Interviewer: The target is a DUF995 domain-containing protein from Paracoccaceae.

Target sequence: MTMRKALLAALLALPLPALAEGGKPLTAEEFDTLTRGKVMDTWSFGSIYGVEKFLPGGRSIWEDERGCMYGTWEQVGEMICFTYEDDPSTPDCWTYFDTGDGGLSAQFNGDPSVEPIYLKPSNHAMTCNEYLGA

Starting minibinder: SEDIEELKKIREPIEKIKRKLIRLMFKVYREYEKHEKKADDDDDDGNAKIVKNLAKIIKIIEKILIFLTFMLDIIDFLIEILEEEE

Predicted starting complex, target first:
Amino acid sequence: MTMRKALLAALLALPLPALAEGGKPLTAEEFDTLTRGKVMDTWSFGSIYGVEKFLPGGRSIWEDERGCMYGTWEQVGEMICFTYEDDPSTPDCWTYFDTGDGGLSAQFNGDPSVEPIYLKPSNHAMTCNEYLGA
Amino acid sequence: SEDIEELKKIREPIEKIKRKLIRLMFKVYREYEKHEKKADDDDDDGNAKIVKNLAKIIKIIEKILIFLTFMLDIIDFLIEILEEEE
Repeated sequence: MTMRKALLAALLALPLPALAEGGKPLTAEEFDTLTRGKVMDTWSFGSIYGVEKFLPGGRSIWEDERGCMYGTWEQVGEMICFTYEDDPSTPDCWTYFDTGDGGLSAQFNGDPSVEPIYLKPSNHAMTCNEYLGA
Repeated sequence: SEDIEELKKIREPIEKIKRKLIRLMFKVYREYEKHEKKADDDDDDGNAKIVKNLAKIIKIIEKILIFLTFMLDIIDFLIEILEEEE
């Protein structure tokens, strides 16, 4: 048995009402304060599937195995919606929550039946150039 | 060791497939939401049927993702055992 699996099992055994998604969705100001200037790994189903860097002015850069995608975000109702250069007509909207550990959780389109994603501070620098973009 | 390297070679394509399926899942969720919004129209033959089919596809993708996660966990466990032997 590995210490990593024992640690993960211990985390899942914590009192879930304190760890459940819910509570108050973040406003744009709160989201910006928590994310601006950071590079964050994006987790789904226990795997990092992309990395996002948040820049001033609601700008963001997404990197995965396809390369770099430059975008912006804005608040729409209770959600934070991202629009990227490769599909500027189709925003991706999320309800974000502060997990209290330097990270965030998010529900796609505010839908709690969808497996949540998690944003966690990254230890890696992006390869993408911050100056490039629309 | 050779066994560790072989496990890593098996692991890599599984993880790549998993990431692609995560992206596909969110693409299908976007289509689901688009058709759900349209379903308030008169649509016994239209949007309501599409929404049900997209929900089924989402559930299938989720089950595949759970299975791939389990496979990766097994591979990682085996790598850790072999690293401890060395």

All structures and outcomes here are computed predictions, untested by experiment.

In the first round, does the binder do worse with K18S and F26L?

Designer: Yes, predicted binding is far worse. On the binder's first helix, Lys18 hydrogen-bonds to target Ser47 and the Phe45 backbone, while binder Phe26 rests against target Trp94, Phe108 and Ile117. The variant cannot be placed reliably, but either shorter side chain might remove an anchor.

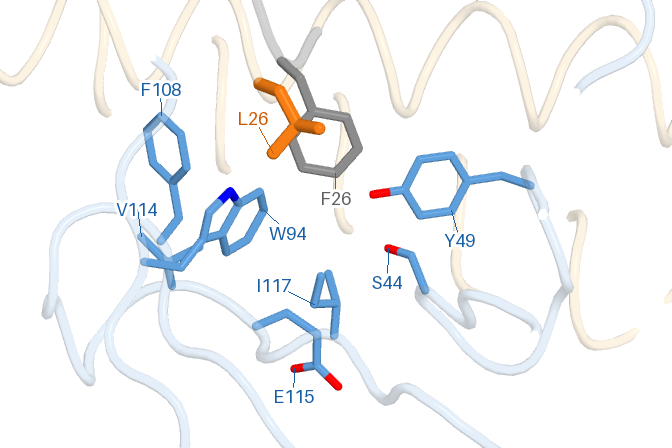
F26L near target Trp94, Phe108 and Ile117, with the old side chain gray, the new one orange and target residues blue. These views use one predicted model apiece and draw its polar contacts as dashes; the text follows the consensus of the predictions, so the two can differ.

Interviewer: Would L65P be worth keeping?

Designer: No, modelled binding declines sharply. Leu65, on the binder's second helix, touches target Phe45, and so does proline, so contacts don't explain it. Proline lacks a backbone amide hydrogen and probably disrupts the helix.

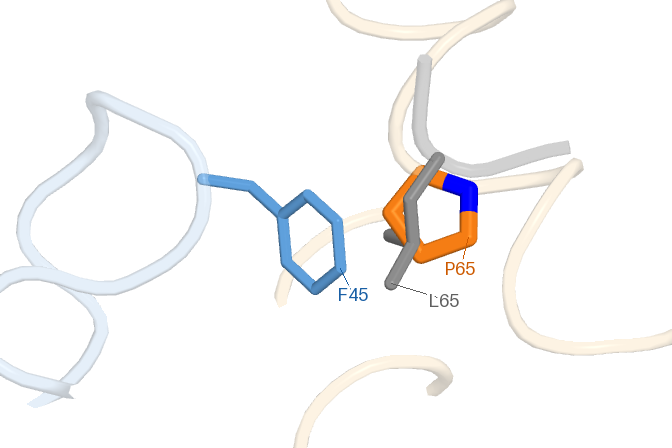
L65P beside target Phe45.

Interviewer: If we make L65Y and F77Y, do we lose affinity?

Designer: Yes, predicted affinity falls steeply, with no dependable pose. Binder Leu65 and Phe77, both on the second helix, originally meet target Phe45 and Met1 respectively. Tyrosine may be too bulky or polar at either spot.

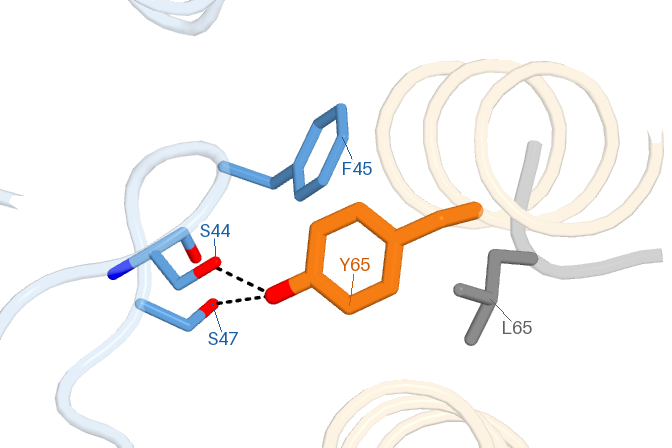
L65Y near target Ser44, Phe45 and Ser47.

Interviewer: Does K18T with T69F retain, exceed or fall short of the starting design's binding?

Designer: It is predicted to fall far short, and its placement is uncertain. Threonine is probably too short for binder Lys18's hydrogen bonds. Binder Thr69 only grazes target Phe45, and a ring there could crowd that loop.

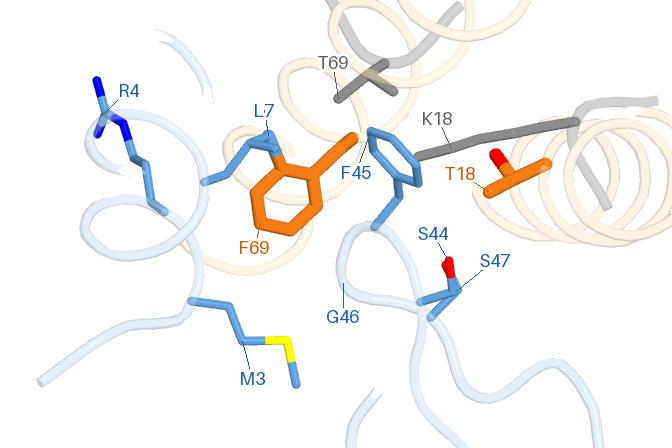
T69F and K18T with target Ser44, Phe45, Gly46 and Ser47.

Interviewer: Is the R30K variant a weaker binder?

Designer: No, it is predicted to be better, and becomes the current lead. Arg30, on the binder's first helix, touches target Thr90 and Phe108 and forms a salt bridge with Asp92. Lysine keeps these, adding a bridge to target Asp87 and a hydrogen bond to the Thr90 backbone. Its compact charged tip seems to fit better between the two acids.

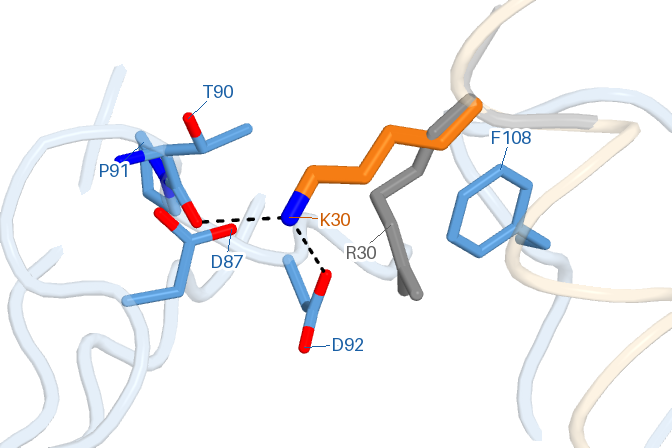
R30K among target Asp87, Thr90, Asp92 and Phe108.

Interviewer: Would I22Y and K30Q be worth adopting next?

Designer: No, computed binding drops greatly, leaving no trustworthy pose. Ile22, on the binder's first helix, lies against target Ser44 and Tyr49, where tyrosine may not fit. Neutral glutamine also cannot replace binder Lys30's salt bridges.

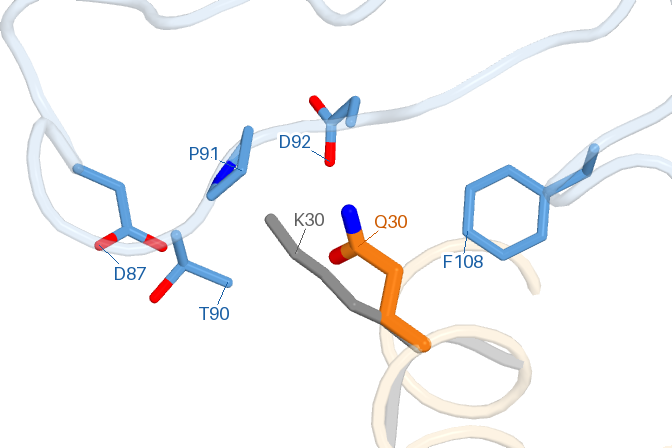
K30Q, laid onto the earlier design's pose, near target Asp87, Thr90 and Asp92.

Interviewer: Do I22T and K30R cost affinity?

Designer: Yes, a great deal in the model. Binder Thr22 still meets target Tyr49 but loses Ser44, while arginine gives up target Asp87, Phe108 and the Thr90 backbone bond. Undoing the earlier gain probably contributes, though the two effects aren't separated.

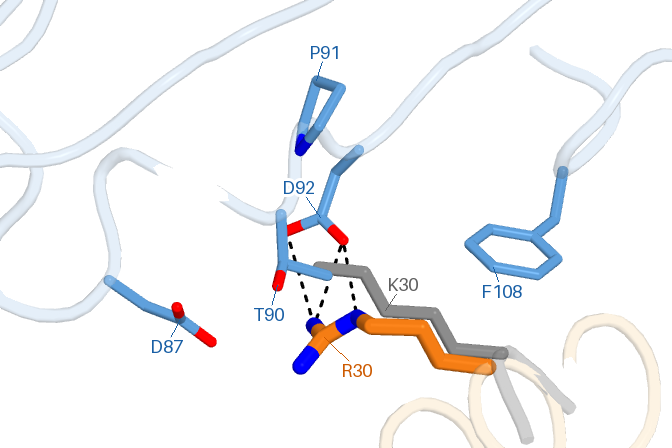
K30R near target Asp87, Thr90 and Asp92.

Interviewer: How does I22T with E33T compare with the current lead?

Designer: Its predicted binding falls far short. Further along the binder's first helix, Thr33 keeps Glu33's hydrogen bond to target Asn109. Binder Thr22 again loses target Ser44, and binder Lys18 stops packing against target Ser47. Both I22T pairs fare badly, suggesting that isoleucine's nonpolar bulk matters.

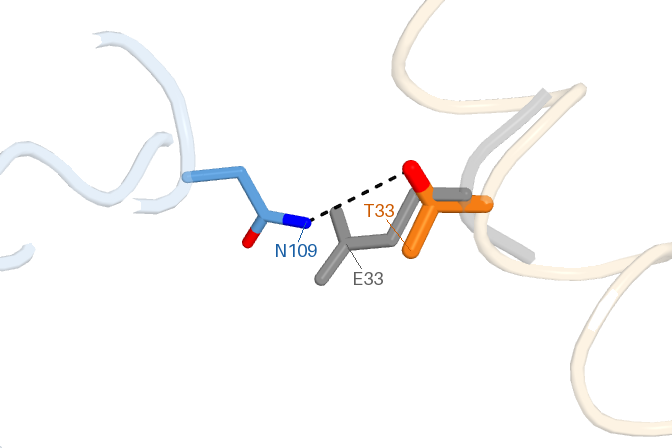
E33T beside target Asn109.

Interviewer: Is binding worse with F26Y and E33V?

Designer: No, it is predicted to improve, and both join R30K in the current lead. Binder Tyr26 stays among target Tyr49, Trp94, Phe108 and Ile117, reaches Val114, and hydrogen-bonds to Ser44 and the Glu115 backbone. This hydrophobic pocket apparently has polar partners for a hydroxyl. Binder Val33 touches target Asn109 without the former hydrogen bond, and binder Ile22 gains target Phe45. Neither substitution can be credited alone.

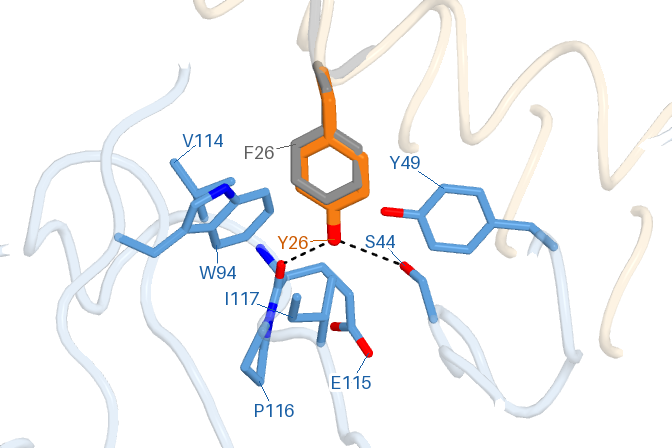
F26Y among target Ser44, Tyr49, Trp94, Glu115 and Ile117.

Interviewer: Would E15L and Y29Q be worth keeping?

Designer: Yes, modelled binding improves, so both are carried forward. On the binder's first helix, Leu15 gives up a hydrogen bond to target Ser47. Binder Gln29 keeps target Phe108 and Val114 but loses tyrosine's bond to Asp111. Binder Arg19 gains a hydrogen bond to the target's Ile48 backbone, yet contacts are mostly lost, so they don't readily explain the improvement.

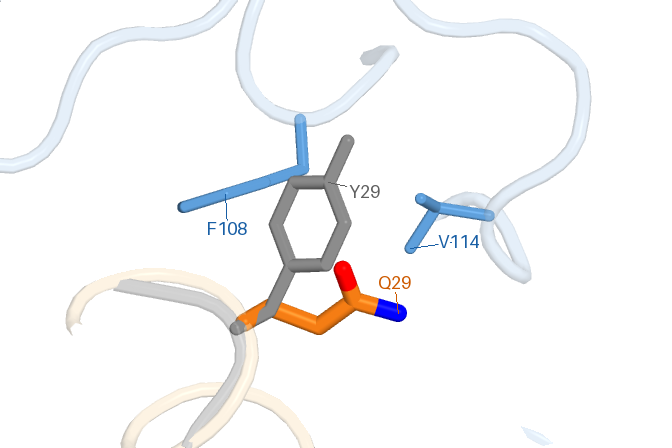
Y29Q near target Phe108 and Val114, with the old binder laid onto the new pose.

Interviewer: If we make I10L and M25Y, do we lose affinity?

Designer: No, predicted affinity holds about level, and the current lead stays. Both sit on the binder's first helix, where position 10 has no lasting target contact. Binder Met25 only brushes target Phe45, Val114 and Glu115; tyrosine settles against them and hydrogen-bonds to the Glu115 backbone, without evident benefit.

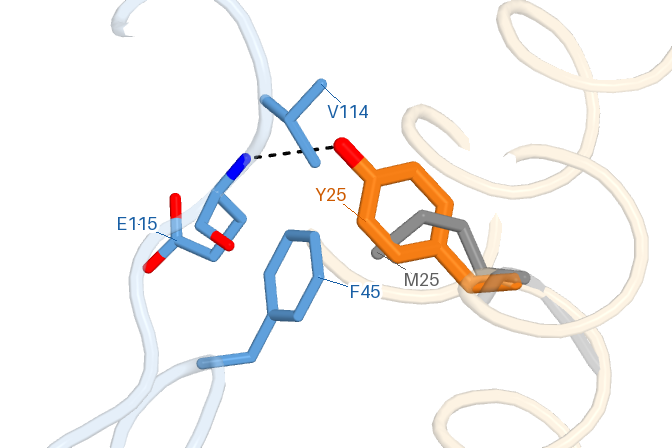
M25Y near target Phe45, Val114 and Glu115.

Interviewer: Does L15P with R23K match, exceed or trail the current lead?

Designer: It trails far behind in predicted binding. Arg23, on the binder's first helix, pairs with target Asp64 and Glu65, whereas lysine bridges only to Glu65. Proline loses binder Leu15's faint touch on target Ser47 and may distort the helix. The pose shifts, and despite some new contacts, binder Tyr26 loses its bond to target Glu115.

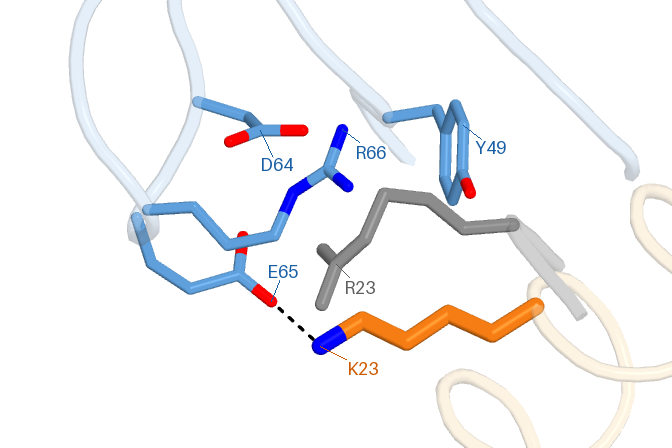
R23K near target Tyr49, Asp64, Glu65 and Arg66.

Interviewer: Is the variant with R19A and M25Y any worse?

Designer: No, it is predicted to be about equivalent, and isn't adopted. Binder Ala19 still touches target Tyr49 but loses the Ile48 backbone bond, while binder Tyr25 makes the same contacts as before. The arginine may be dispensable, or its loss offset.

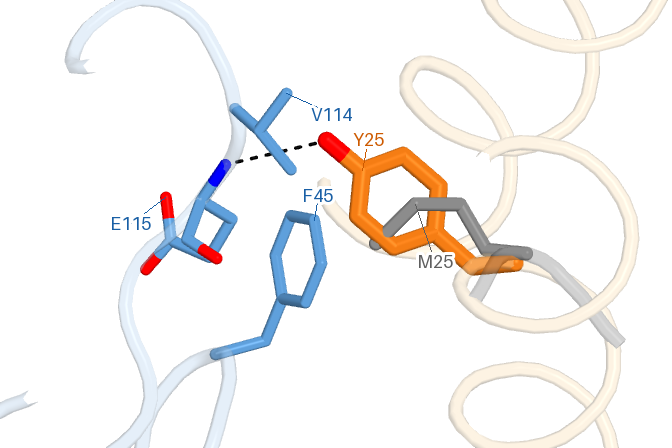
M25Y beside target Phe45, Val114 and Glu115.

Interviewer: Would M25Y with K38I be worth adopting?

Designer: Not especially; computed binding barely changes. Position 38 on the binder's first helix has no stable target contact either way. Binder Tyr25 again meets the target's Phe45 and Glu115 loops, while binder Arg23 loses packing against target Asp64.

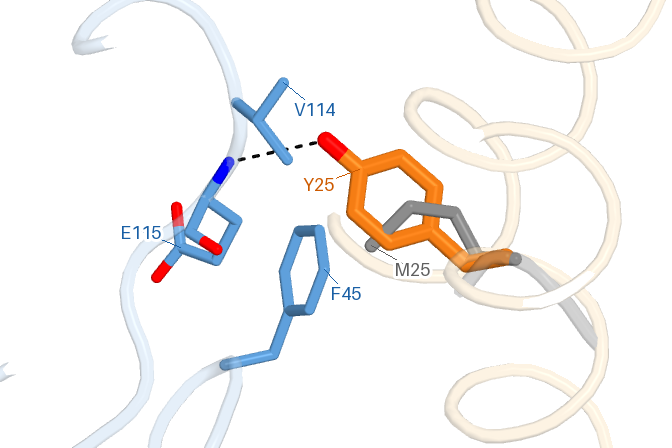
M25Y with target Phe45, Val114 and Glu115.

Interviewer: Does D73Q cost affinity?

Designer: No, expected affinity is kept, and the current lead stands. Neither side chain at this second-helix position engages the target steadily, which may be why removing the charge matters little.

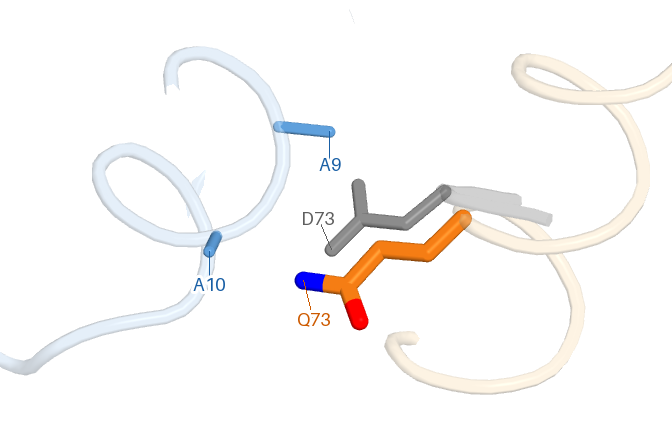
D73Q with target Ala9 and Ala10.

Interviewer: Where does F70I with D73Q stand against the current lead?

Designer: It roughly retains the predicted binding and isn't carried forward. Both second-helix positions lack persistent target contacts before and after. Binder Thr69 gains a hydrogen bond to the target's Phe45 backbone, to no clear advantage.

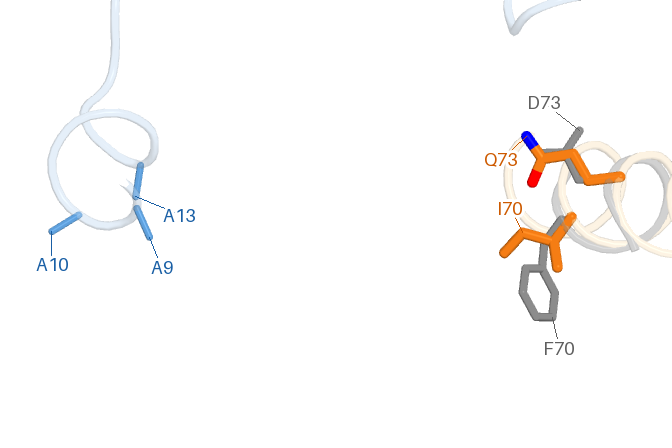
F70I and D73Q with target Ala9, Ala10 and Ala13.

Interviewer: Is M25Y alone worse than the current lead?

Designer: No, modelled binding is about the same, so methionine stays. Tyrosine again packs against target Phe45, Val114 and Glu115 and bonds to the Glu115 backbone. Perhaps these contacts only repay the cost of displacing water from polar groups.

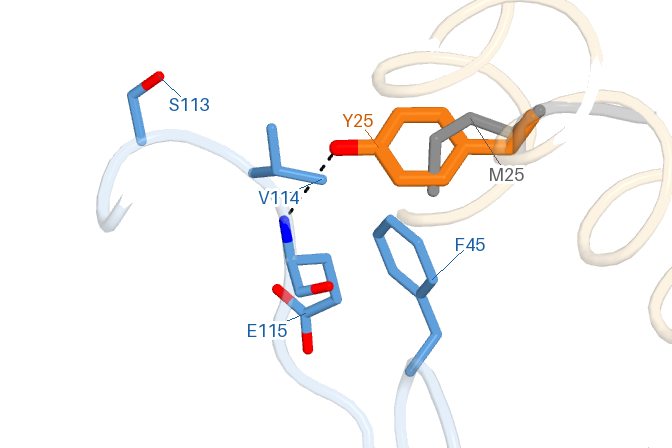
M25Y near target Phe45, Ser113, Val114 and Glu115.

Interviewer: Which design is best overall?

Designer: The one carrying E15L, F26Y, Y29Q, R30K and E33V. It is predicted to bind far better than the start, with a confidently modelled interface.

Final sequence: SEDIEELKKIREPILKIKRKLIRLMYKVQKEYVKHEKKADDDDDDGNAKIVKNLAKIIKIIEKILIFLTFMLDIIDFLIEILEEEE

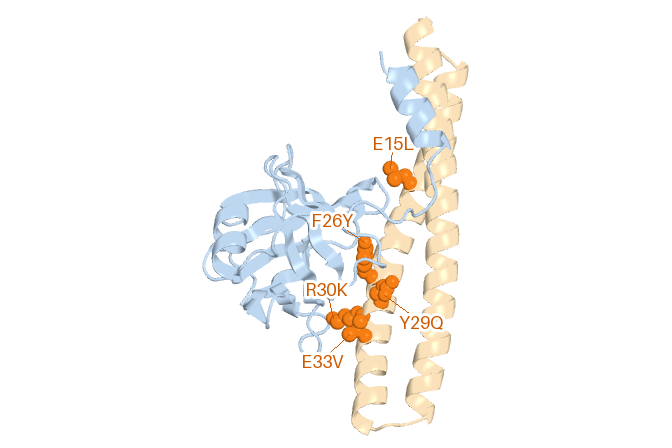
The final complex, with the target pale blue, the binder pale orange and side chains that differ from the start as orange spheres.

Interviewer: What does this target want from a binder?

Designer: The predictions favor an interface carried by the binder's first helix. At its center, nonpolar Ile22 meets target Ser44, Phe45 and Tyr49, and binder Tyr26 supplies both a ring for the target's Trp94 pocket and a hydrogen-bonding hydroxyl.

Basic binder residues flank them: Lys18 for target Phe45 and Ser47, Arg23 for target Asp64 and Glu65, and Lys30 for target Asp87 and Asp92. Only lysine at 30 is a gain shown in isolation; binder Leu15, Tyr26, Gln29 and Val33 are favored as members of pairs. The second helix contributes Leu65 against target Phe45.

The predictions argue against prolines in either helix and, from paired substitutions, against shortening binder Lys18, losing the ring at 26, or putting threonine or tyrosine at 22. Extra contacts at 25 and substitutions off the interface bring no predicted gain.